# Exploring the interface between a minibinder and VapC

The target is ribonuclease VapC from Phycisphaerae, a member of a family of RNA-cleaving toxins. The binding site runs from a patch of strands and loops, bearing arginines, across to a helical surface where glutamates lie among nonpolar side chains.

Target sequence: MGKGETLFLDTVALLALVNRDDELHERCERIWREHVADGSRFITSEWVLGEFLGGASRRPLREAACRIVDRLARSERTAIVPASHERWIAAYELFRSRSDKEWSFVDCGSILVCQELGVGQVFTRDRHFVQAGLRVLIE

The starting design is a minibinder of 69 residues: MYNPRLLRIPREELRRLPRKPRRKAYRLEREGRRVLRRDPNVRVIVYVTPYRWDDGPKYAVTLRVYPIQ

Backbone model:
């Protein structure tokens, strides 16, 4: 059995996983389960987690969102890139230099993590990552 | 807000890096200085992205160059 892949966890996937009523929930659960079973590695960032928590801040999702974050933080198969001032500057410069795109600041930070770590896949359906040359897992 | 043309890794953070990424950081800082000598209209940023999986801590060291707008 081969080793799994490495993929970046985007806010879209996390919001789908936390909420059974999300239209993507069942699909994201299947994708998640398959990658866990295959021994995949996951990478995300404190900015993505902050965006996720913001989107899941109301009841009844709030407590479930915390459980997801805590599980990711304890997982040896998941890396969480910390925020830093230098990373902020790099993401902001990308944001301001690509006025031809509608990438959010958090998208810019995520694109940079993928480039820095050589990760080619993002667990999302957001086409902004396709524009950045990354493969998205949710069609 | 001060914004130098070469943003380097904080010295105390650099000191705590393992040997291999620390040496890469010094190499990239030298490269950043060369870039700045050739092009006065850019900013250069050298930074570390730490991450960890089950095989221990890793450090990606990156140089990026942006035009001054």
């Amino acid at each position: 059995m081969g080793k799994g892949e490495t993929l970046f966890l985007d806010t879209v996937a996390l919001l789908a996983l936390v909420n059974r009523d999300d239209e993507l929930h069942e699909r994201c659960e299947r994708i998640w389960r398959e990658h866990v079973a295959d021994g995949s590695r996951f990478i995300t960032s404190e900015w993505v987690l902050g965006e996720f928590l913001g989107g899941a801040s109301r009841r009844p999702l709030r407590e479930a969102a915390c459980r997801i974050v805590d599980r990711l933080a304890r997982s040896e198969r998941t890396a969480i890139v910390p925020a830093s001032h230098e990373r902020w500057i790099a993401a902001y410069e990308l944001f301001r230099s690509r006025s031809d795109k509608e990438w959010s600041f958090v998208d810019c930070g995520s694109i940079l993590v993928c480039q820095e770590l050589g990760v080619g896949q993002v667990f999302t359906r957001d086409r902004h990552f396709v524009q950045a040359g990354l493969r998205v897992l949710i069609e | 807000m001060y914004n130098p043309r070469l943003l380097r890794i904080p010295r105390e953070e650099l000191r705590r890096l393992p040997r291999k990424p620390r040496r890469k950081a010094y190499r990239l800082e030298r490269e950043g200085r060369r870039v700045l000598r050739r092009d006065p209209n850019v900013r250069v940023i050298v930074y570390v992205t730490p991450y960890r999986w089950d095989d221990g801590p890793k450090y990606a060291v990156t140089l990026r160059v942006y035009p001054i707008q």

Every structure and binding outcome described here is computed, and none is measured. Each candidate carries two swaps and is compared with the working design, meaning the best design so far.

## The binder's strands and their flanks

The first candidate has glutamate in place of Ala60 and arginine in place of Tyr66, both on the binder's second strand. Ala60 grazes target Glu116 and Leu117, while Tyr66 rests against target Ala90 and Glu93 and hydrogen-bonds to the Ala90 backbone. Predicted binding is greatly reduced, and no reliable complex emerges. A negative charge beside Glu116 may be unfavorable, as may losing the ring at 66.

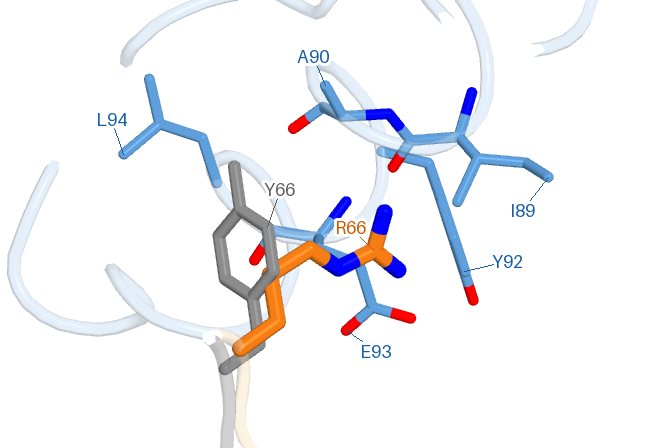
Arginine (orange) in place of Tyr66 (gray) is laid onto the earlier pose, with target residues including Ala90, Glu93 and Leu94 in blue. Dashes in these pictures mark polar contacts in a single prediction; the text follows the consensus of the predictions, so the two can differ.

Next come leucine in place of Arg52, on the first strand, and aspartate in place of Gln69, at the binder's tail. Arg52 brushes target Thr78 and Ala79, and Gln69 just reaches target Arg96. Computed binding goes down sharply, leaving the binder's placement uncertain. Such light contacts do not explain so large a loss.

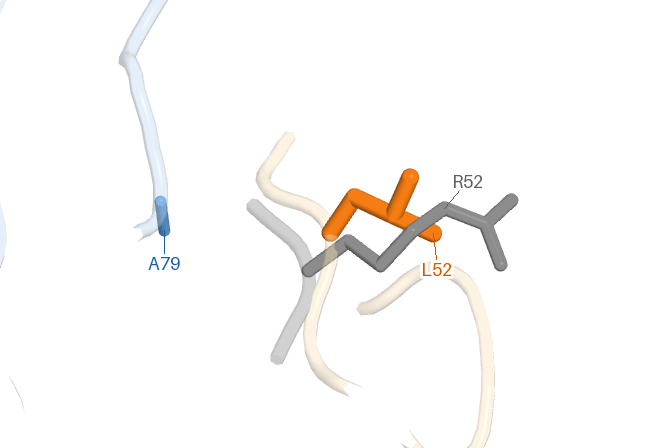
Leucine in place of Arg52 is shown with target Ala79.

Another candidate puts serine in place of Pro50 and phenylalanine in place of Tyr51. These first-strand neighbors lie against target Pro82 and Leu117, respectively. The candidate is predicted to bind more weakly, with no dependable pose. Serine may loosen a backbone that proline restrains, or the tyrosine hydroxyl may matter.

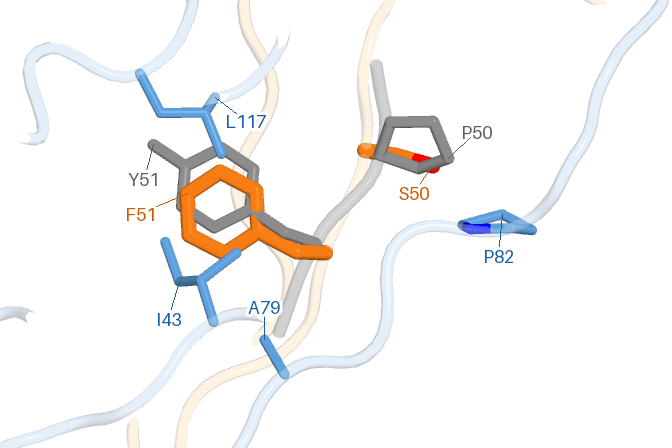
Serine in place of Pro50 and phenylalanine in place of Tyr51 appear with target Pro82 and Leu117.

## The connecting loop and the second strand

In the loop between the binder's strands, glutamate goes in place of Trp53 and histidine in place of Asp54. Trp53 nestles among target Thr6, Arg41, Arg77, Thr78 and Ala79 and hydrogen-bonds to the backbone of target Phe42. Asp54 forms salt bridges with both arginines and a backbone-to-backbone hydrogen bond with target Glu76. Predicted binding falls steeply, and the binder cannot be placed with confidence. Losing both a broad ring and a well-positioned negative charge is the likely cause.

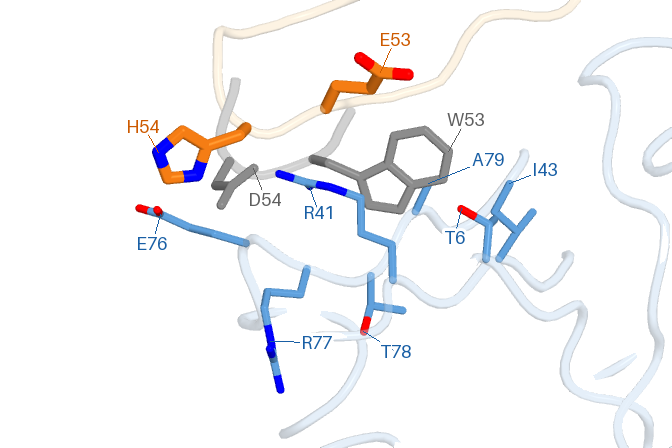
Glutamate in place of Trp53 and histidine in place of Asp54 are drawn with target Arg41, Glu76 and Arg77.

The next swaps are asparagine in place of Arg8, a residue of the N-terminal loop that skims target Glu86, and leucine in place of Thr62, which presses against target Glu116 from the second strand. Computed binding goes far down, without a trustworthy complex. Leucine may be too bulky and nonpolar beside that glutamate, though the swap at 8 could contribute.

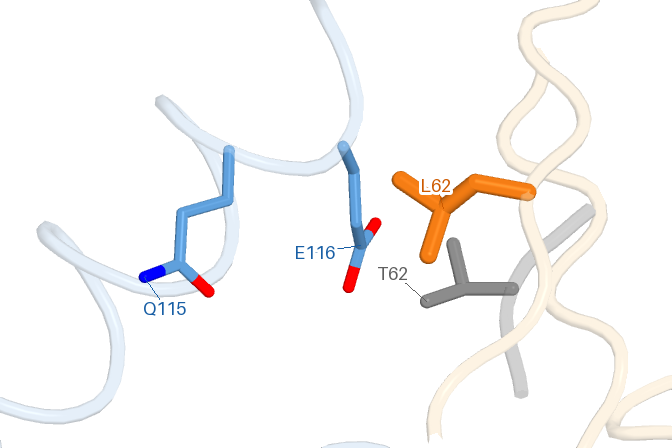
Leucine in place of Thr62 appears with target Gln115 and Glu116.

Tyrosine in place of Asp54 is paired with asparagine in place of Ala60. The aspartate bridges target Arg41 and Arg77, and the alanine lightly meets target Glu116 and Leu117. This candidate is predicted to bind much more weakly, and its pose is unresolved. Tyrosine cannot form those salt bridges, and asparagine may crowd a space suited to a methyl group.

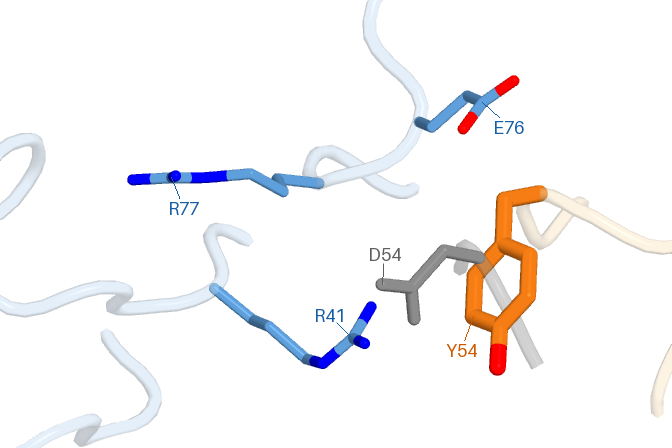
Tyrosine in place of Asp54 is shown with target Arg41, Glu76 and Arg77.

A further candidate has tryptophan in place of Asp55, the loop's other salt-bridge partner for target Arg41, and isoleucine in place of Tyr66, which covers target Ala90 and Glu93. Predicted binding is heavily reduced, with no credible pose to inspect. Plausibly the loop misses its charge, or branched isoleucine substitutes poorly for a flat ring.

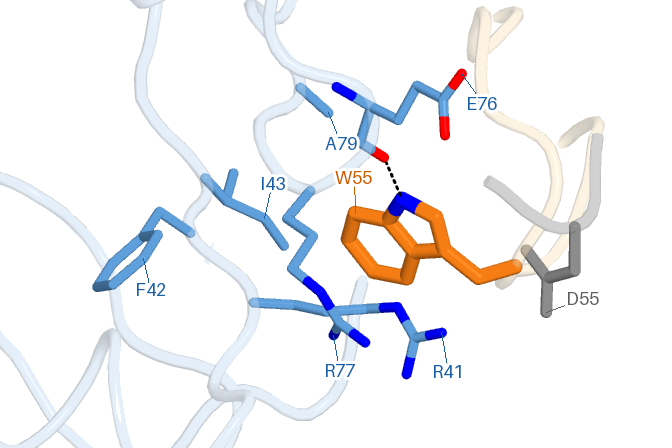
Tryptophan in place of Asp55 is drawn with target Arg41, Phe42 and Arg77.

Lysine in place of Glu13, in the binder's first helix, comes with glutamine in place of Arg64, on the second strand. Glu13 sits near the like charge of target Glu86, while Arg64 lies along target Leu112 and hydrogen-bonds to target Gln115. Computed binding goes down. Lys13 gains a salt bridge with Glu86, but Gln64 scarcely reaches either of arginine's partners. The shorter side chain may cost more than the new charge pair returns.

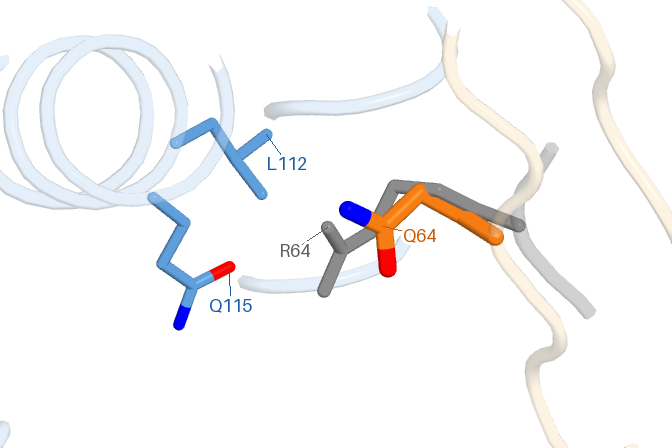
Glutamine in place of Arg64 appears with target Leu112 and Gln115.

Serine in place of Pro50 returns, now with lysine in place of Trp53. The proline touches target Pro82, and the tryptophan spreads across the target's strand patch. The predicted loss of binding is large, and no convincing complex forms. Both charged replacements for Trp53 accompany steep losses, which suggests a need for the ring, although neither is tested alone.

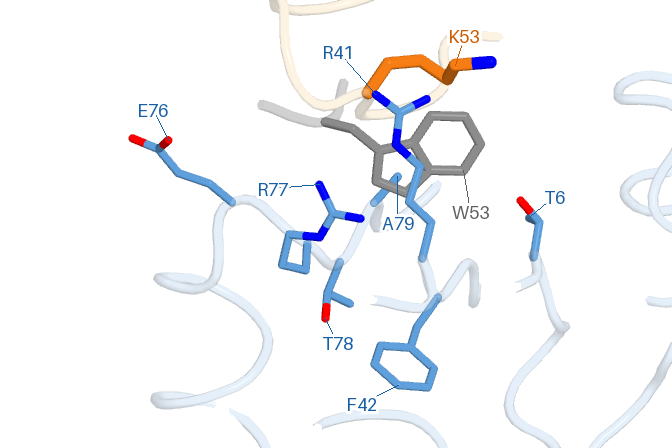
Lysine in place of Trp53 is laid onto the earlier pose, with target Thr6, Arg41, Phe42 and Arg77.

## The rim and the target's helical face

This candidate carries lysine in place of Arg52 and glutamate in place of Gln69. Both original residues make glancing contacts, the former with target Thr78 and Ala79, the latter with target Arg96. Predicted binding is essentially unchanged, and the swaps are not kept. Lys52 preserves the light contacts, Glu69 finds no steady partner, and binder Arg43 now lies near target Arg96. Set beside the earlier leucine and aspartate pair, this hints that positive charge at 52 is useful.

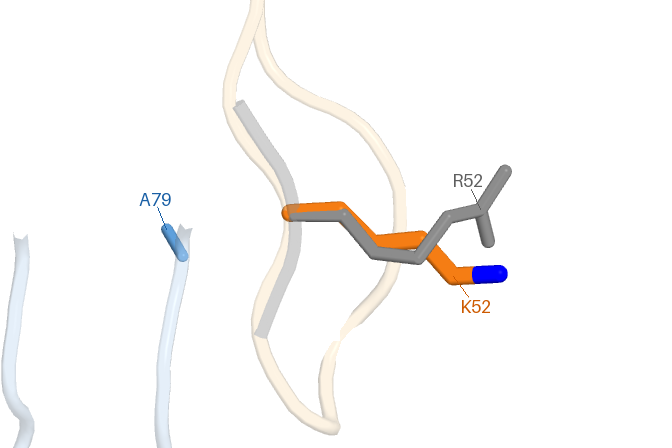
Lysine in place of Arg52 is shown with target Ala79.

Phenylalanine in place of Pro4 accompanies glutamine in place of Arg64. Pro4, in the N-terminal loop, has no steady target contact, whereas Arg64 engages target Leu112 and Gln115. Predicted binding is reduced. Binder Phe4 and Tyr2 both reach target Ile89, and Tyr2 also meets target Trp88. Gln64 keeps the hydrogen bond to Gln115 but loses Leu112. Both glutamine candidates thus give up packing on that leucine, a possible common cause.

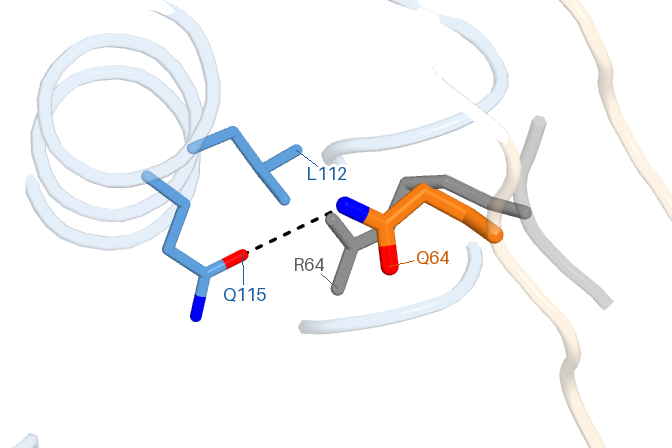
Glutamine in place of Arg64 is drawn beside target Leu112 and Gln115.

Next are arginine in place of Tyr51, which leans on target Leu117, and proline in place of Ala60, which grazes that leucine and target Glu116. Computed binding drops a long way, and the arrangement of the complex is uncertain. Proline lacks the backbone hydrogen used in strand pairing and may distort the sheet, while arginine would bring charge to a nonpolar contact.

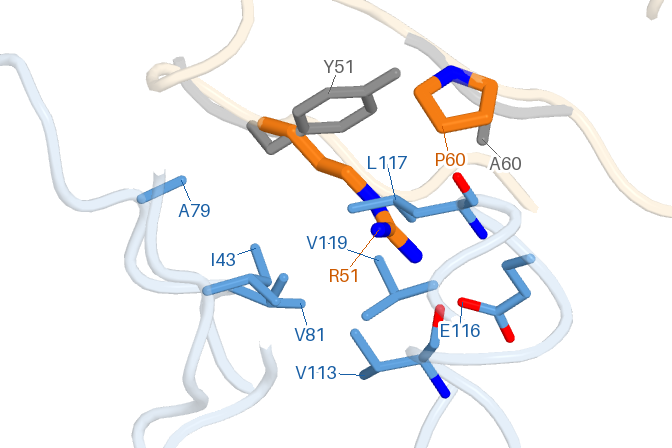
Arginine in place of Tyr51 and proline in place of Ala60 are laid onto the earlier pose, with target Val81, Glu116 and Leu117.

Another candidate places phenylalanine at two positions, in place of Leu6 and in place of Tyr66. Leu6, in the N-terminal loop, has no lasting contact with the target. Tyr66 rests on target Ala90 and Glu93, with a hydrogen bond to the Ala90 backbone. Predicted binding is improved, and this becomes the working design.

Phe66 gives up the hydrogen bond, keeps both packing partners and adds target Leu94, while binder Ile45 gains contact with target Ala90. A buried hydroxyl must repay the cost of leaving water, so a plain ring may suit this spot better. Phe6 makes no steady target contact, but an indirect contribution remains possible.

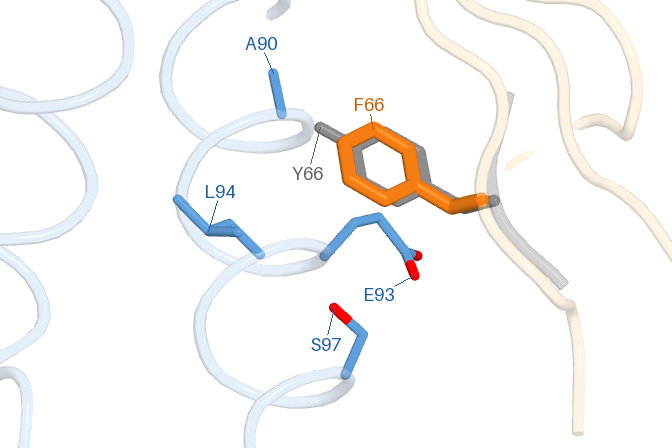
Phenylalanine in place of Tyr66 appears with target Ala90, Glu93, Leu94 and Ser97.

## The N-terminal loop and the sheet

With Phe6 and Phe66 carried forward, glutamine goes in place of Leu7 and aspartate in place of Pro50. From the loop, Leu7 touches target Ile89, and Pro50 sits against target Pro82. The candidate is predicted to bind far more weakly. Gln7 still meets Ile89, but Asp50 only skims target Val81 and Pro82. Binder Trp53 gains target Ile43 while losing target Arg77 and its hydrogen bond to target Phe42, and binder Tyr47 loses target Arg87. These changes suggest that proline helps align the first strand and the loop beyond it.

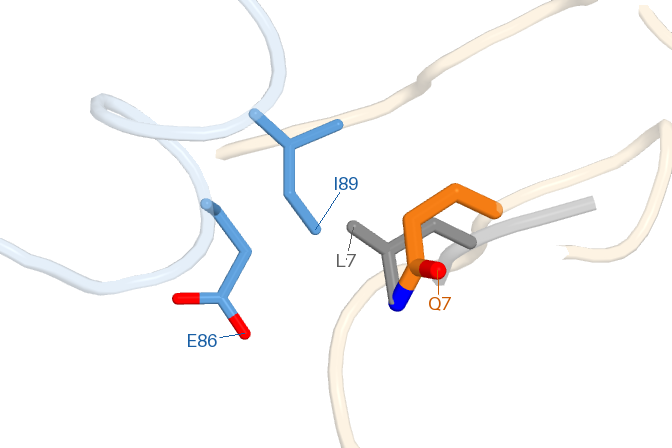
Glutamine in place of Leu7 is shown with target Glu86 and Ile89.

Phenylalanine in place of Leu7 is combined with histidine in place of Arg64. The leucine contacts target Ile89, and the arginine spans target Leu112 and Gln115. Computed binding goes down markedly. Phe7 retains Ile89, whereas His64 trades both of arginine's partners for a hydrogen bond to target Glu116. Reach at 64 again seems important, though the bulkier ring at 7 could add to the loss.

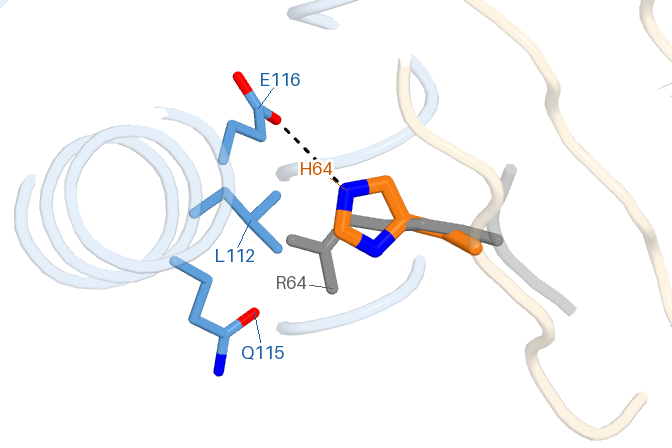
Histidine in place of Arg64 is drawn with target Leu112, Gln115 and Glu116.

Valine in place of Leu7 comes with leucine in place of Ile68. Leu7 lies against target Ile89, and Ile68, in the binder's tail, has no regular target partner. Computed binding goes up, and both swaps join the working design. Val7 keeps Ile89 and Leu68 brushes target Arg96, while binder Tyr47 loses target Glu86 and binder Phe66 loses target Ala90. These contacts do not readily explain the gain, and neither swap can be credited alone.

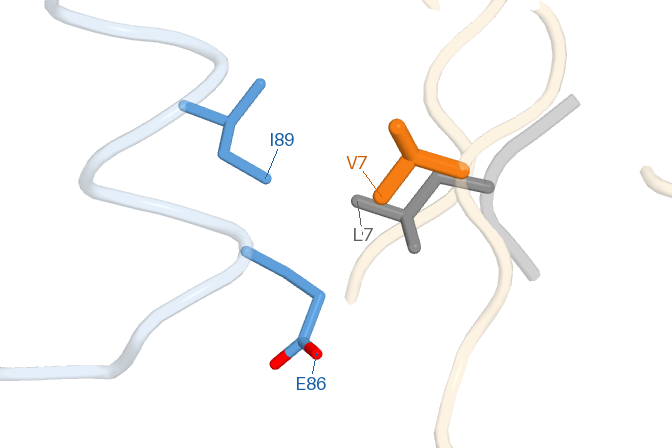
Valine in place of Leu7 appears with target Glu86 and Ile89.

On the first strand, isoleucine goes in place of Arg43 and alanine in place of Tyr51. Binder Arg43 forms a salt bridge with target Glu93, close to the like charge of target Arg96, and Tyr51 rests on target Leu117. Predicted binding is greatly reduced, so the working design stands. The binder shifts on the target: its new Ile43 grazes the target's own Ile43 and Leu117, and Ala51 has no steady contact. Removing a hold near each end of the strand probably lets it slip.

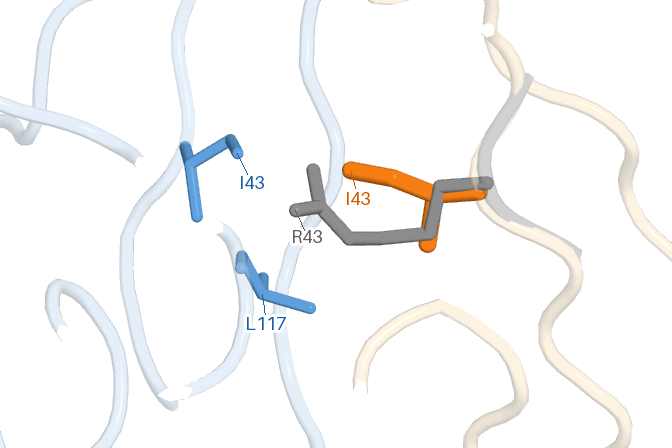
Isoleucine in place of Arg43 is shown with target Ile43 and Leu117, with the old binder laid onto the new pose.

## The whole interface

The best design carries phenylalanine in place of Leu6, valine in place of Leu7, phenylalanine in place of Tyr66 and leucine in place of Ile68. It is predicted to bind much more tightly than the starting design, and its interface is modelled with confidence.

Final sequence: MYNPRFVRIPREELRRLPRKPRRKAYRLEREGRRVLRRDPNVRVIVYVTPYRWDDGPKYAVTLRVFPLQ

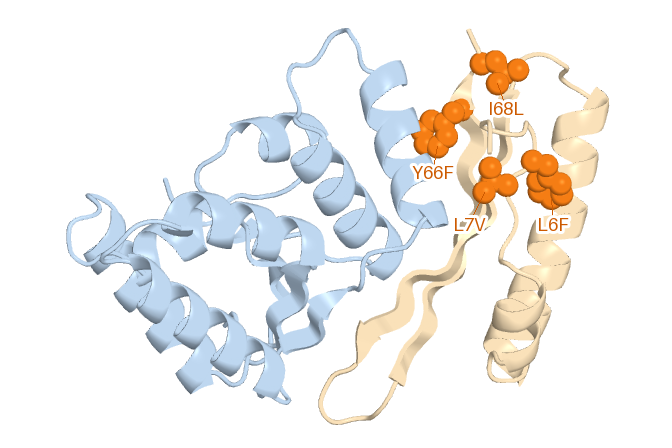
The final complex shows the target in pale blue and the binder in pale orange, with side chains that differ from the start as orange spheres.

Because every swap has a companion, preferences at single positions remain inferences. Against the target's strand patch, the predictions favor tryptophan at binder position 53, followed by aspartates at 54 and 55 to complement the target's arginines. On the first strand, they favor rigid Pro50, Tyr51 against target Leu117, Arg43 opposite target Glu93, and perhaps a positive charge at 52. Binder Ile45, Tyr47 and Thr49 occupy the middle of the interface, the latter two hydrogen-bonding to target Glu116, but no candidate varies them.

Against the target's helices, the predictions favor a long arginine at binder position 64 that reaches target Leu112 and Gln115, a plain aromatic ring at 66 beside target Glu93 and Leu94, and a compact nonpolar residue at 7 against target Ile89. They argue against enlarging binder Ala60 or Thr62, shortening Arg64, replacing the interface rings with charged side chains, or removing the connecting loop's negative charges. In these models, a new contact at the rim does not make up for weakening an established one.